Nanobody design against a STAS domain-containing protein from Nitrospirota

Target sequence: MEITNISNSEVTIEGHIKTIEDYQKIKQALNAIIVDGQKKITINIPQSLTMTSSVIGYLLKLVFENKIDLSIMVKDEKLLNLLDVLNLVAVFKVKKM

Starting nanobody, numbered sequentially along its chain: QVQLQESGGGLVQPGGSLRLSCAASGLLSRVLSWSWYRQAPGKERELVATTEYFISEPQYADSVKGRFTISRDNAKNTVSLQMNSLKPEDTAVYYCNLGELADFGVVDYWGQGTQVTVSS

The two are predicted to dock like this:
């Protein structure tokens, strides 16, 4: 899994979100954006079928504790359905690519 | 209220095996993960193994890969850790963890811990 900064507030996550290491890379990349002072983050997820509980928990913290305006763009229907079943589509402002 | 109870710890010789179990009681709704952590004297608590509800492949700490196997039984609300080829370095209190999705975050439930001691 690789993360590319598109701008100072937008990242693309390439590959699949499956491991502890994937979570730590995501946390590091988004923490850097927050430390930079951004209040709005867009995350593009073009391939991943899944999201770990650690990533879900971290993103919820960004929304509710750090007050980040989060938007997540997903390609794969399995990931969209996962987020929908968990009632996270509205919280993460999820849209299909 | 969810409560977790570990069992199966004990004293074992190097090269031996143990199987830990953890059972959840109480009402569970949106379980996302089961994990095992351990804490050796003088060290921080570390993740040993985790299984995610939506991810088929478990994840393991490098120090236990190939020796430990996590498995879960969703019908019984249990998780197990099969520990093979045990080493003195595996000596620790082992903790069960359950991650549950709540309205504003993921809530972690912890067991009381079970001692594993690997000594000749």

All structures and effects on binding described here were predicted by computer, and none was measured in a laboratory.

Round 1. The binder's CDR3 took two changes, L to I at position 101 and D to Q at position 103. L101 had rested against target L86, while D103 only grazed target F64. The variant ranked worse than the starting design. I101 still met L86 and the Q103 backbone hydrogen-bonded to target N87, but the pose shifted. Binder R30 and L32 lost their contacts with L86, and binder D62 came close to the likewise negative target E21, either of which may have hurt.

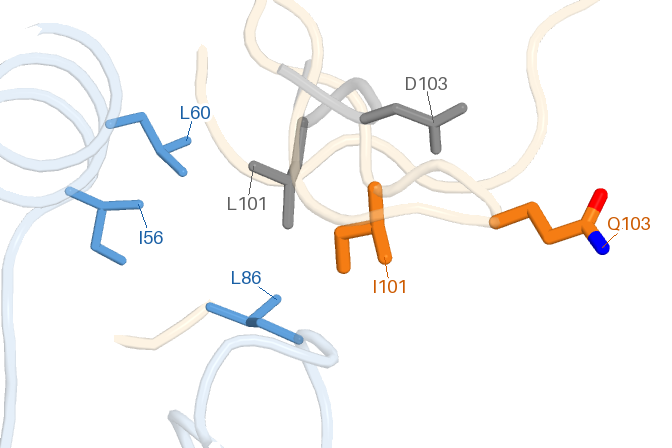
L to I at 101 and D to Q at 103 near target I56, L60 and L86, with old side chains gray, new ones orange and target residues blue. Dashes in these pictures mark polar contacts in a single prediction; only those that persist from model to model count as bonds in the text.

Round 2. In CDR2, F became D at position 54, where the ring had lain against L82 and L86 on a target helix. This ranked far worse, and the complex could not be placed with confidence. A charged carboxylate was probably a poor partner for two hydrophobic leucines.

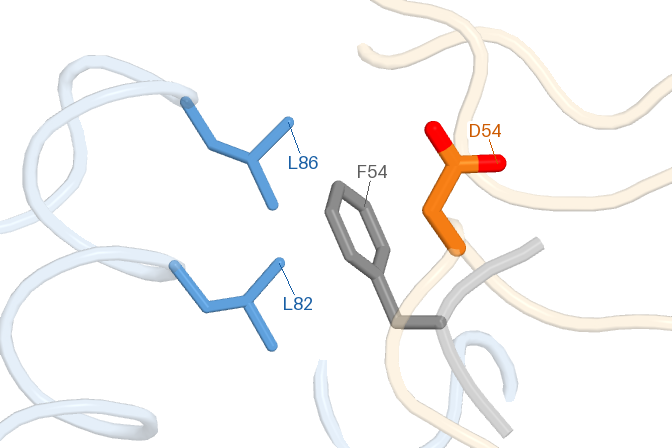
F to D at 54, with target L82 and L86.

Round 3. The changes were S to N at position 33 in CDR1 and L to V at position 101. S33 had hydrogen-bonded to target S53, and L101 had contacted target L86. The pair ranked far worse. N33 kept the bond and pressed against S53, but V101 only skimmed target L86 and L88, and binder framework residue L47 lost target I20. Extra bulk at 33 or shorter reach at 101 could have been responsible.

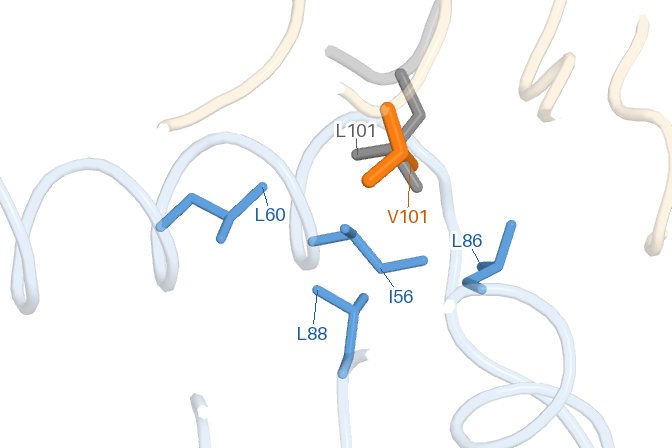
L to V at 101, with target I56, L60, L86 and L88.

Round 4. CDR1 was changed from R to S at position 30 and from L to V at position 32. R30 had hydrogen-bonded to the backbone of target L86, and L32 had nestled against target S53 and L86. The result ranked far worse, with no reliable binding pose. Both replacements were shorter and may have failed to reach the target.

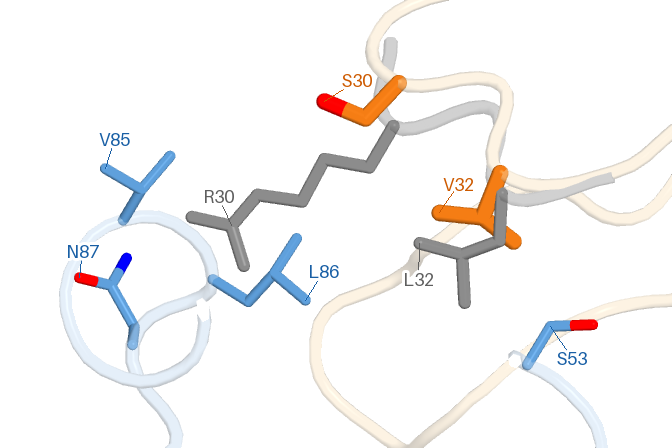
R to S at 30 and L to V at 32, laid onto the earlier design's pose, with target S53, V85, L86 and N87.

Round 5. The same residues, R30 by the backbone of target L86 and L32 against target S53 and L86, were changed differently: R to V at position 30 and L to N at position 32. This too ranked far worse and left the pose uncertain. Valine has no side-chain hydrogen-bond donor and asparagine is a polar neighbour for L86, but their effects could not be separated.

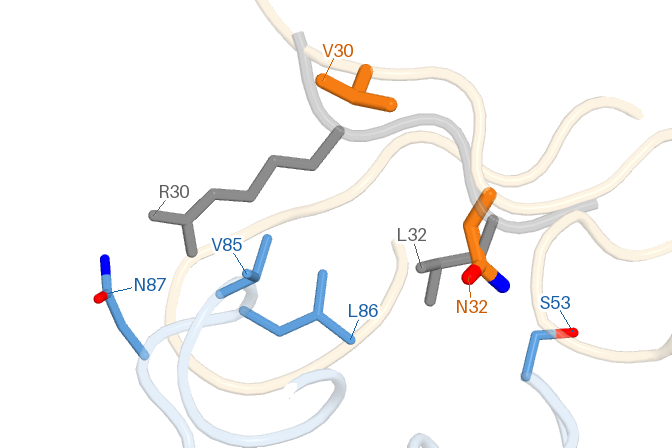
R to V at 30 and L to N at 32, laid onto the earlier design's pose, with target S53, V85, L86 and N87.

Round 6. L to A at position 32 was combined with G to M at position 105 in CDR3. L32 had contacted target S53 and L86, whereas G105 had only brushed target L60. The design ranked far worse, and no dependable complex emerged. Alanine would remove most of the hydrophobic surface at 32, though methionine may also have disturbed CDR3.

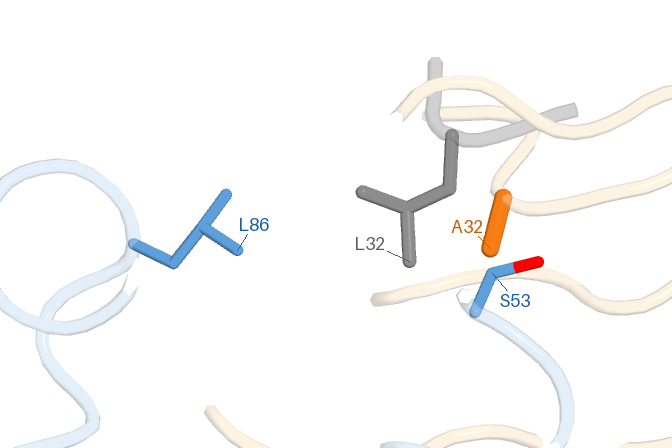
L to A at 32, with target S53 and L86.

Round 7. G was changed to H at position 99, a CDR3 site that had made no steady contact with the target. The variant ranked better and became the best design so far. H99 lay against target S53 and hydrogen-bonded to it, and binder V106 gained a contact with target I56. The imidazole ring probably filled unused space while offering the serine a polar partner.

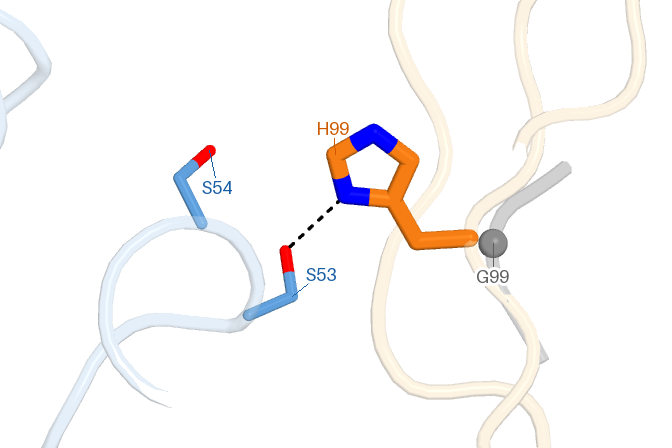
G to H at 99, with target S53 and S54.

Round 8. CDR3 received D to R at position 103 and V to I at position 107. D103 had been in marginal contact with target F64, and V107 had no lasting target contact. The pair ranked better than the best design so far, and both changes were carried forward alongside H99. R103 still only grazed F64 and I107 made no steady contact, so the contacts did not explain the gain.

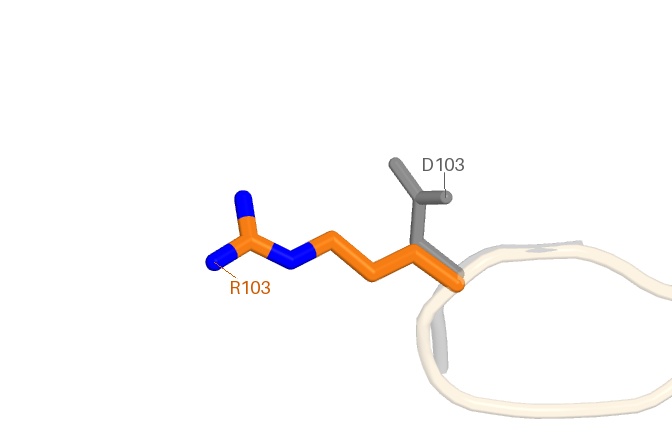
D to R at 103, with no target residue close enough to be drawn.

Round 9. The changes were L to K at position 32 and I to L at position 55 in CDR2. L32 had sat against target S53 and L86, and I55 against the target loop residues T50 and T52. The variant ranked far worse, without a trustworthy pose. A charge beside L86 was a plausible cause, although the altered branching at 55 could have contributed.

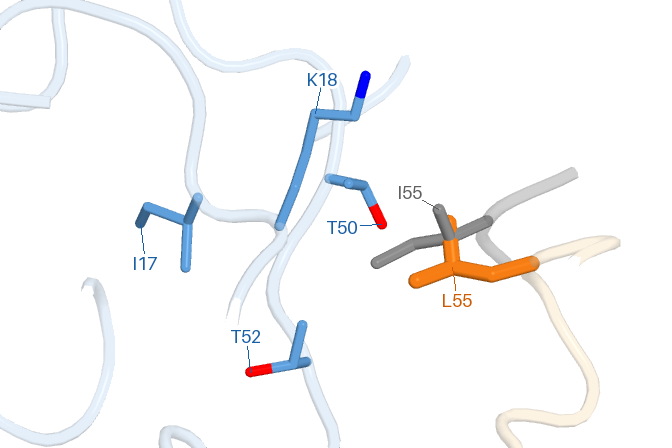
I to L at 55, with target I17, K18, T50 and T52.

Round 10. S to A at position 33 came with F to Y at position 54. S33 had hydrogen-bonded to target S53, and F54 had covered target L82 and L86. The design ranked about the same as the best design so far and was not kept. A33 hardly touched S53, Y54 retained both leucine contacts, and binder R30 gained a hydrogen bond to the backbone of target V85. An aromatic ring at 54 seemed sufficient and the hydroxyl at 33 dispensable, unless opposing effects cancelled.

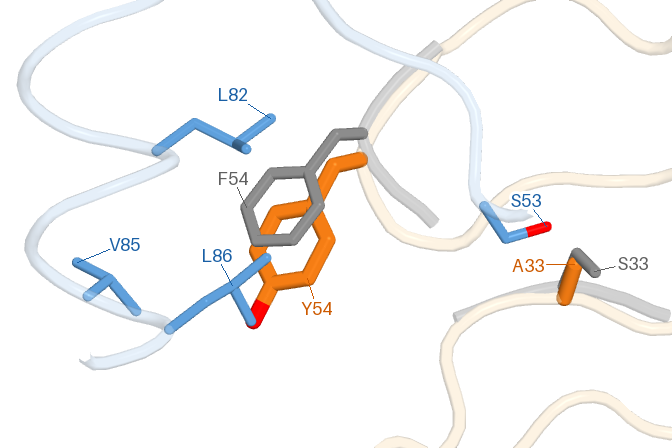
F to Y at 54 and S to A at 33, with target S53, L82, V85 and L86.

Round 11. L became Y at position 32, and E became D at position 52 in CDR2. L32 had contacted target S53 and L86. E52 had lain against target T52 and S53, hydrogen-bonding to both the backbone and side chain of S53. The combination ranked far worse. Y32 kept the leucine's partners and D52 kept the bonds, but the shorter acid lost the packing and the pose moved. Binder H99 lost its bond to S53, R30 left target L86, F104 left target F64, and D62 approached the like charge of target E21. Preserving local bonds apparently did not preserve the wider fit.

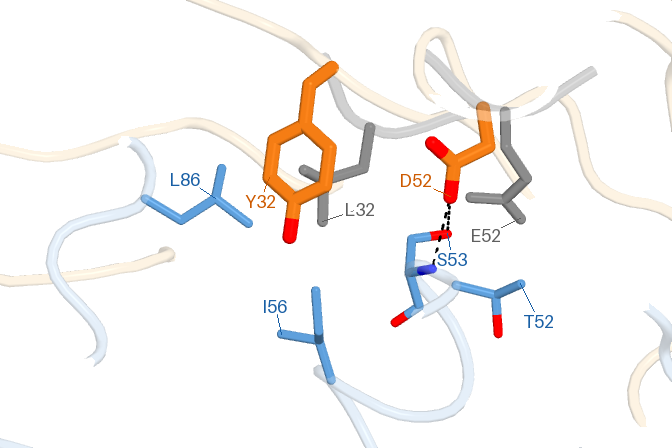
E to D at 52 and L to Y at 32, with target T52, S53, I56 and L86.

Round 12. R to F at position 30 was paired with F to Y at position 104 in CDR3. In the best design so far, R30 leaned on target L86 and F104 on target F64. The variant ranked far worse. Neither new ring held a steady target contact, so the loss of these supports probably mattered, though which change caused it was unclear.

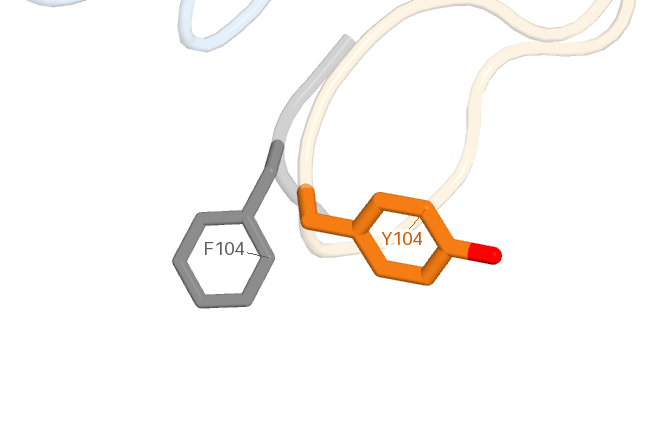
F to Y at 104, with the old binder laid onto the new pose and no target residue close enough to be drawn.

Round 13. S was changed to T at position 33, where the serine had hydrogen-bonded to target S53. This single change ranked far worse. T33 kept the bond and binder R30 gained one to the backbone of target V85, but binder E52 no longer packed against S53. The added methyl group may have crowded that site, consistent with the result for asparagine in round 3.

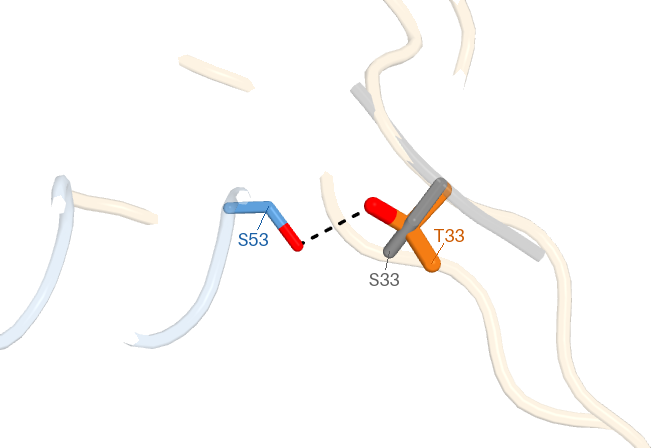
S to T at 33, with target S53.

Round 14. The changes were S to A at position 33 and G to Q at position 105. S33 had been bonded to target S53, while G105 lay at the fringe of target L60. Together they ranked better, and both entered the best design so far. A33 only brushed S53 and Q105 only brushed L60, so no new contact accounted for the improvement. Alanine fitted the idea that 33 needed to stay small, but neither change was tested alone.

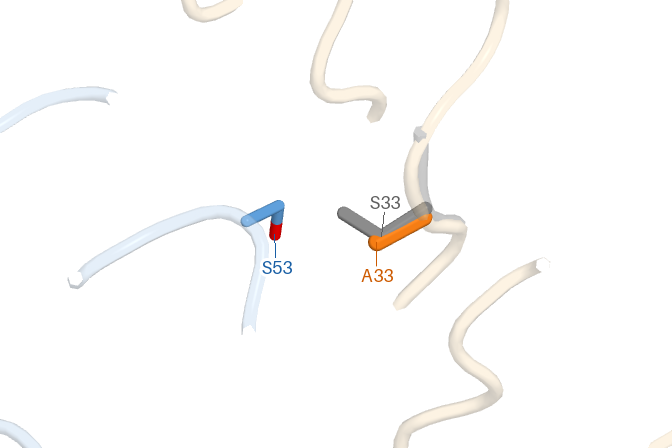
S to A at 33, with target S53.

Round 15. R became Q at position 30, and H became Y at position 99. R30 had rested on target L86, and H99 had both touched and hydrogen-bonded to target S53. The pair ranked far worse. Q30 still met L86 and Y99 still met S53, but the hydrogen bond was gone. Tyrosine's hydroxyl may have been wrongly placed to replace the ring nitrogen, and losing the charge at 30 could also have counted.

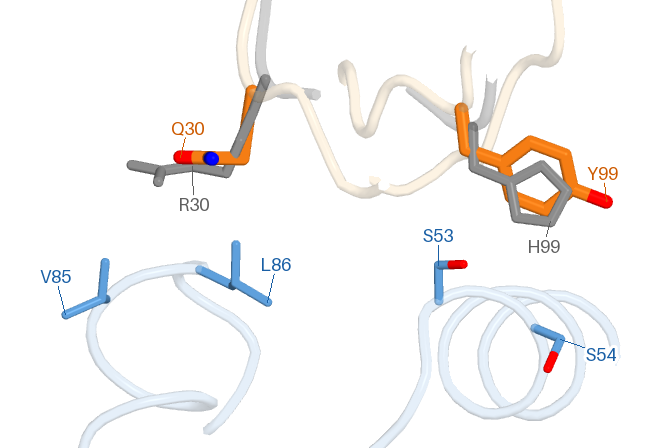
H to Y at 99 and R to Q at 30, with target S53, S54, V85 and L86.

Round 16. E to M at position 52 accompanied F to Q at position 104. E52 had contacted target T52 and hydrogen-bonded to target S53, and F104 had lain against target F64. The design ranked far worse, and its placement on the target was uncertain. Methionine could not reproduce the carboxylate's bonds and glutamine offered F64 no ring, so either loss might have been enough.

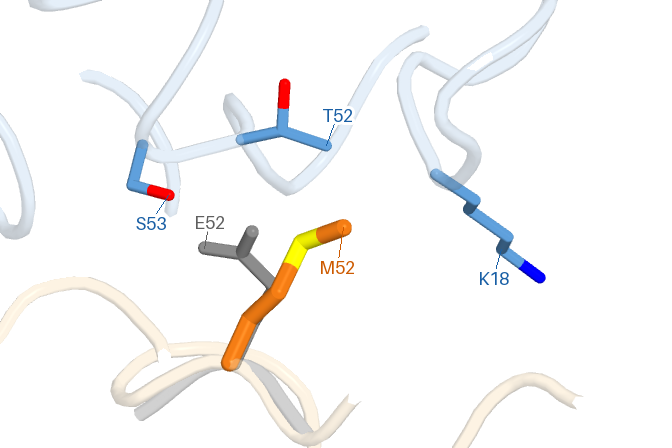
E to M at 52, laid onto the earlier design's pose, with target K18, T52 and S53.

Round 17. The same partners of target T52, S53 and F64 were changed again, E to R at position 52 and F to A at position 104. This ranked far worse and yielded no convincing pose. Arginine replaced a hydrogen-bond acceptor with a bulkier donor, while alanine was probably too short to reach F64.

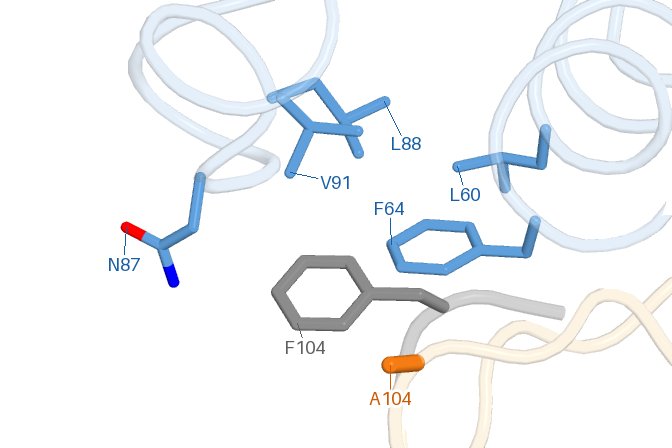
F to A at 104, laid onto the earlier design's pose, with target L60, F64, N87, L88 and V91.

Round 18. H was changed to L at position 99, where the imidazole had lain against target S53 and bonded to it. The variant ranked far worse, with no settled pose. Since glycine had allowed a pose, the missing bond alone seemed an incomplete explanation. Bulk that could not bond to the serine probably suited this spot poorly, as with tyrosine.

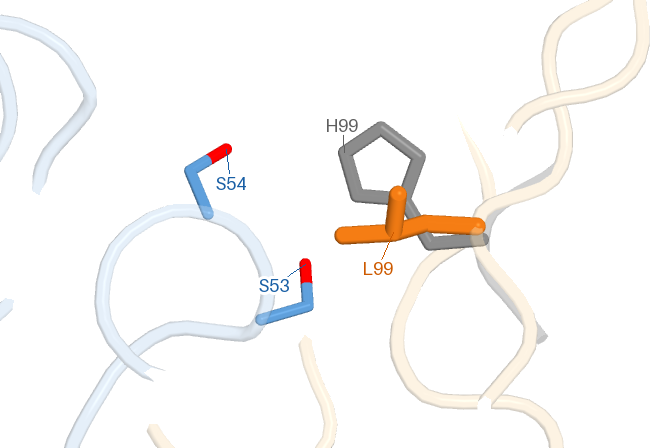
H to L at 99, laid onto the earlier design's pose, with target S53 and S54.

Round 19. CDR3 took L to I at position 101 and F to I at position 104. L101 had contacted target L86, and F104 target F64. The pair ranked worse than the best design so far. I101 touched both L86 and target L88, and I104 still met F64, so the contacts gave no clear explanation. The isoleucines may have matched the surface less closely despite being hydrophobic.

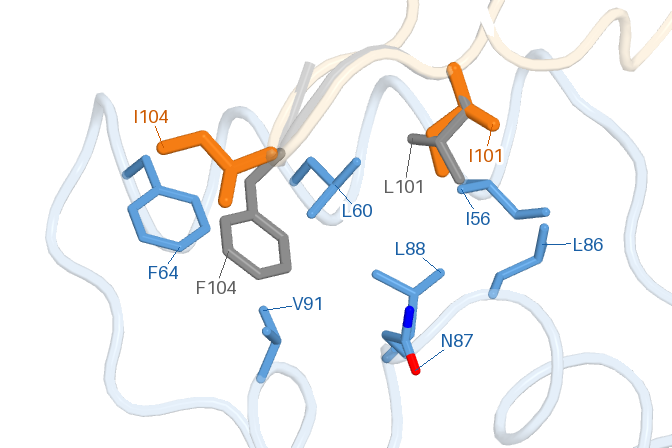
L to I at 101 and F to I at 104, with target I56, L60, F64, L86, N87, L88 and V91.

The best design overall came from round 14 and carried A33, H99, R103, Q105 and I107. It ranked far better than the start, and its interface was predicted with confidence.

Final sequence: QVQLQESGGGLVQPGGSLRLSCAASGLLSRVLAWSWYRQAPGKERELVATTEYFISEPQYADSVKGRFTISRDNAKNTVSLQMNSLKPEDTAVYYCNLHELARFQVIDYWGQGTQVTVSS

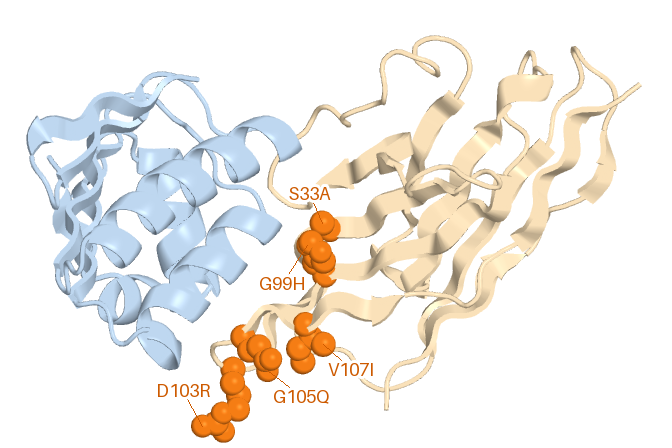
The whole final complex, with the target pale blue, the binder pale orange and the side chains that differ from the start as orange spheres.

The predictions favored a close polar fit around target S53. Binder E52 bonded to its backbone and side chain, and binder H99, the only improvement isolated by a single change, added another bond. Neighbouring binder position 33 did best with alanine or serine.

Around this site, the predictions favored hydrophobic cover. Binder L32, L101 and the nonpolar stem of R30 met target L86, an aromatic ring at binder position 54 covered target L82 and L86, and binder F104 met target F64. Every variant that replaced R30, L32, E52, L101 or F104 ranked lower, although always with a second change present. The modelled interface was completed by binder V106 against target I56 and G57, L47 against target I20, I55 against target K18 and T50, and Q59, which touched target T19 and hydrogen-bonded to E21 and the I20 backbone. R103, Q105 and I107 arrived in favorable pairs without a clear contact role.

The predictions argued against an acid at binder position 54, anything larger than serine at 33, and bulk at 99 that could not bond to target S53. Less directly, they disfavored shortening or replacing the glutamate at 52, exchanging the leucines at 32 and 101, and giving up the phenylalanine at 104, even for similar side chains.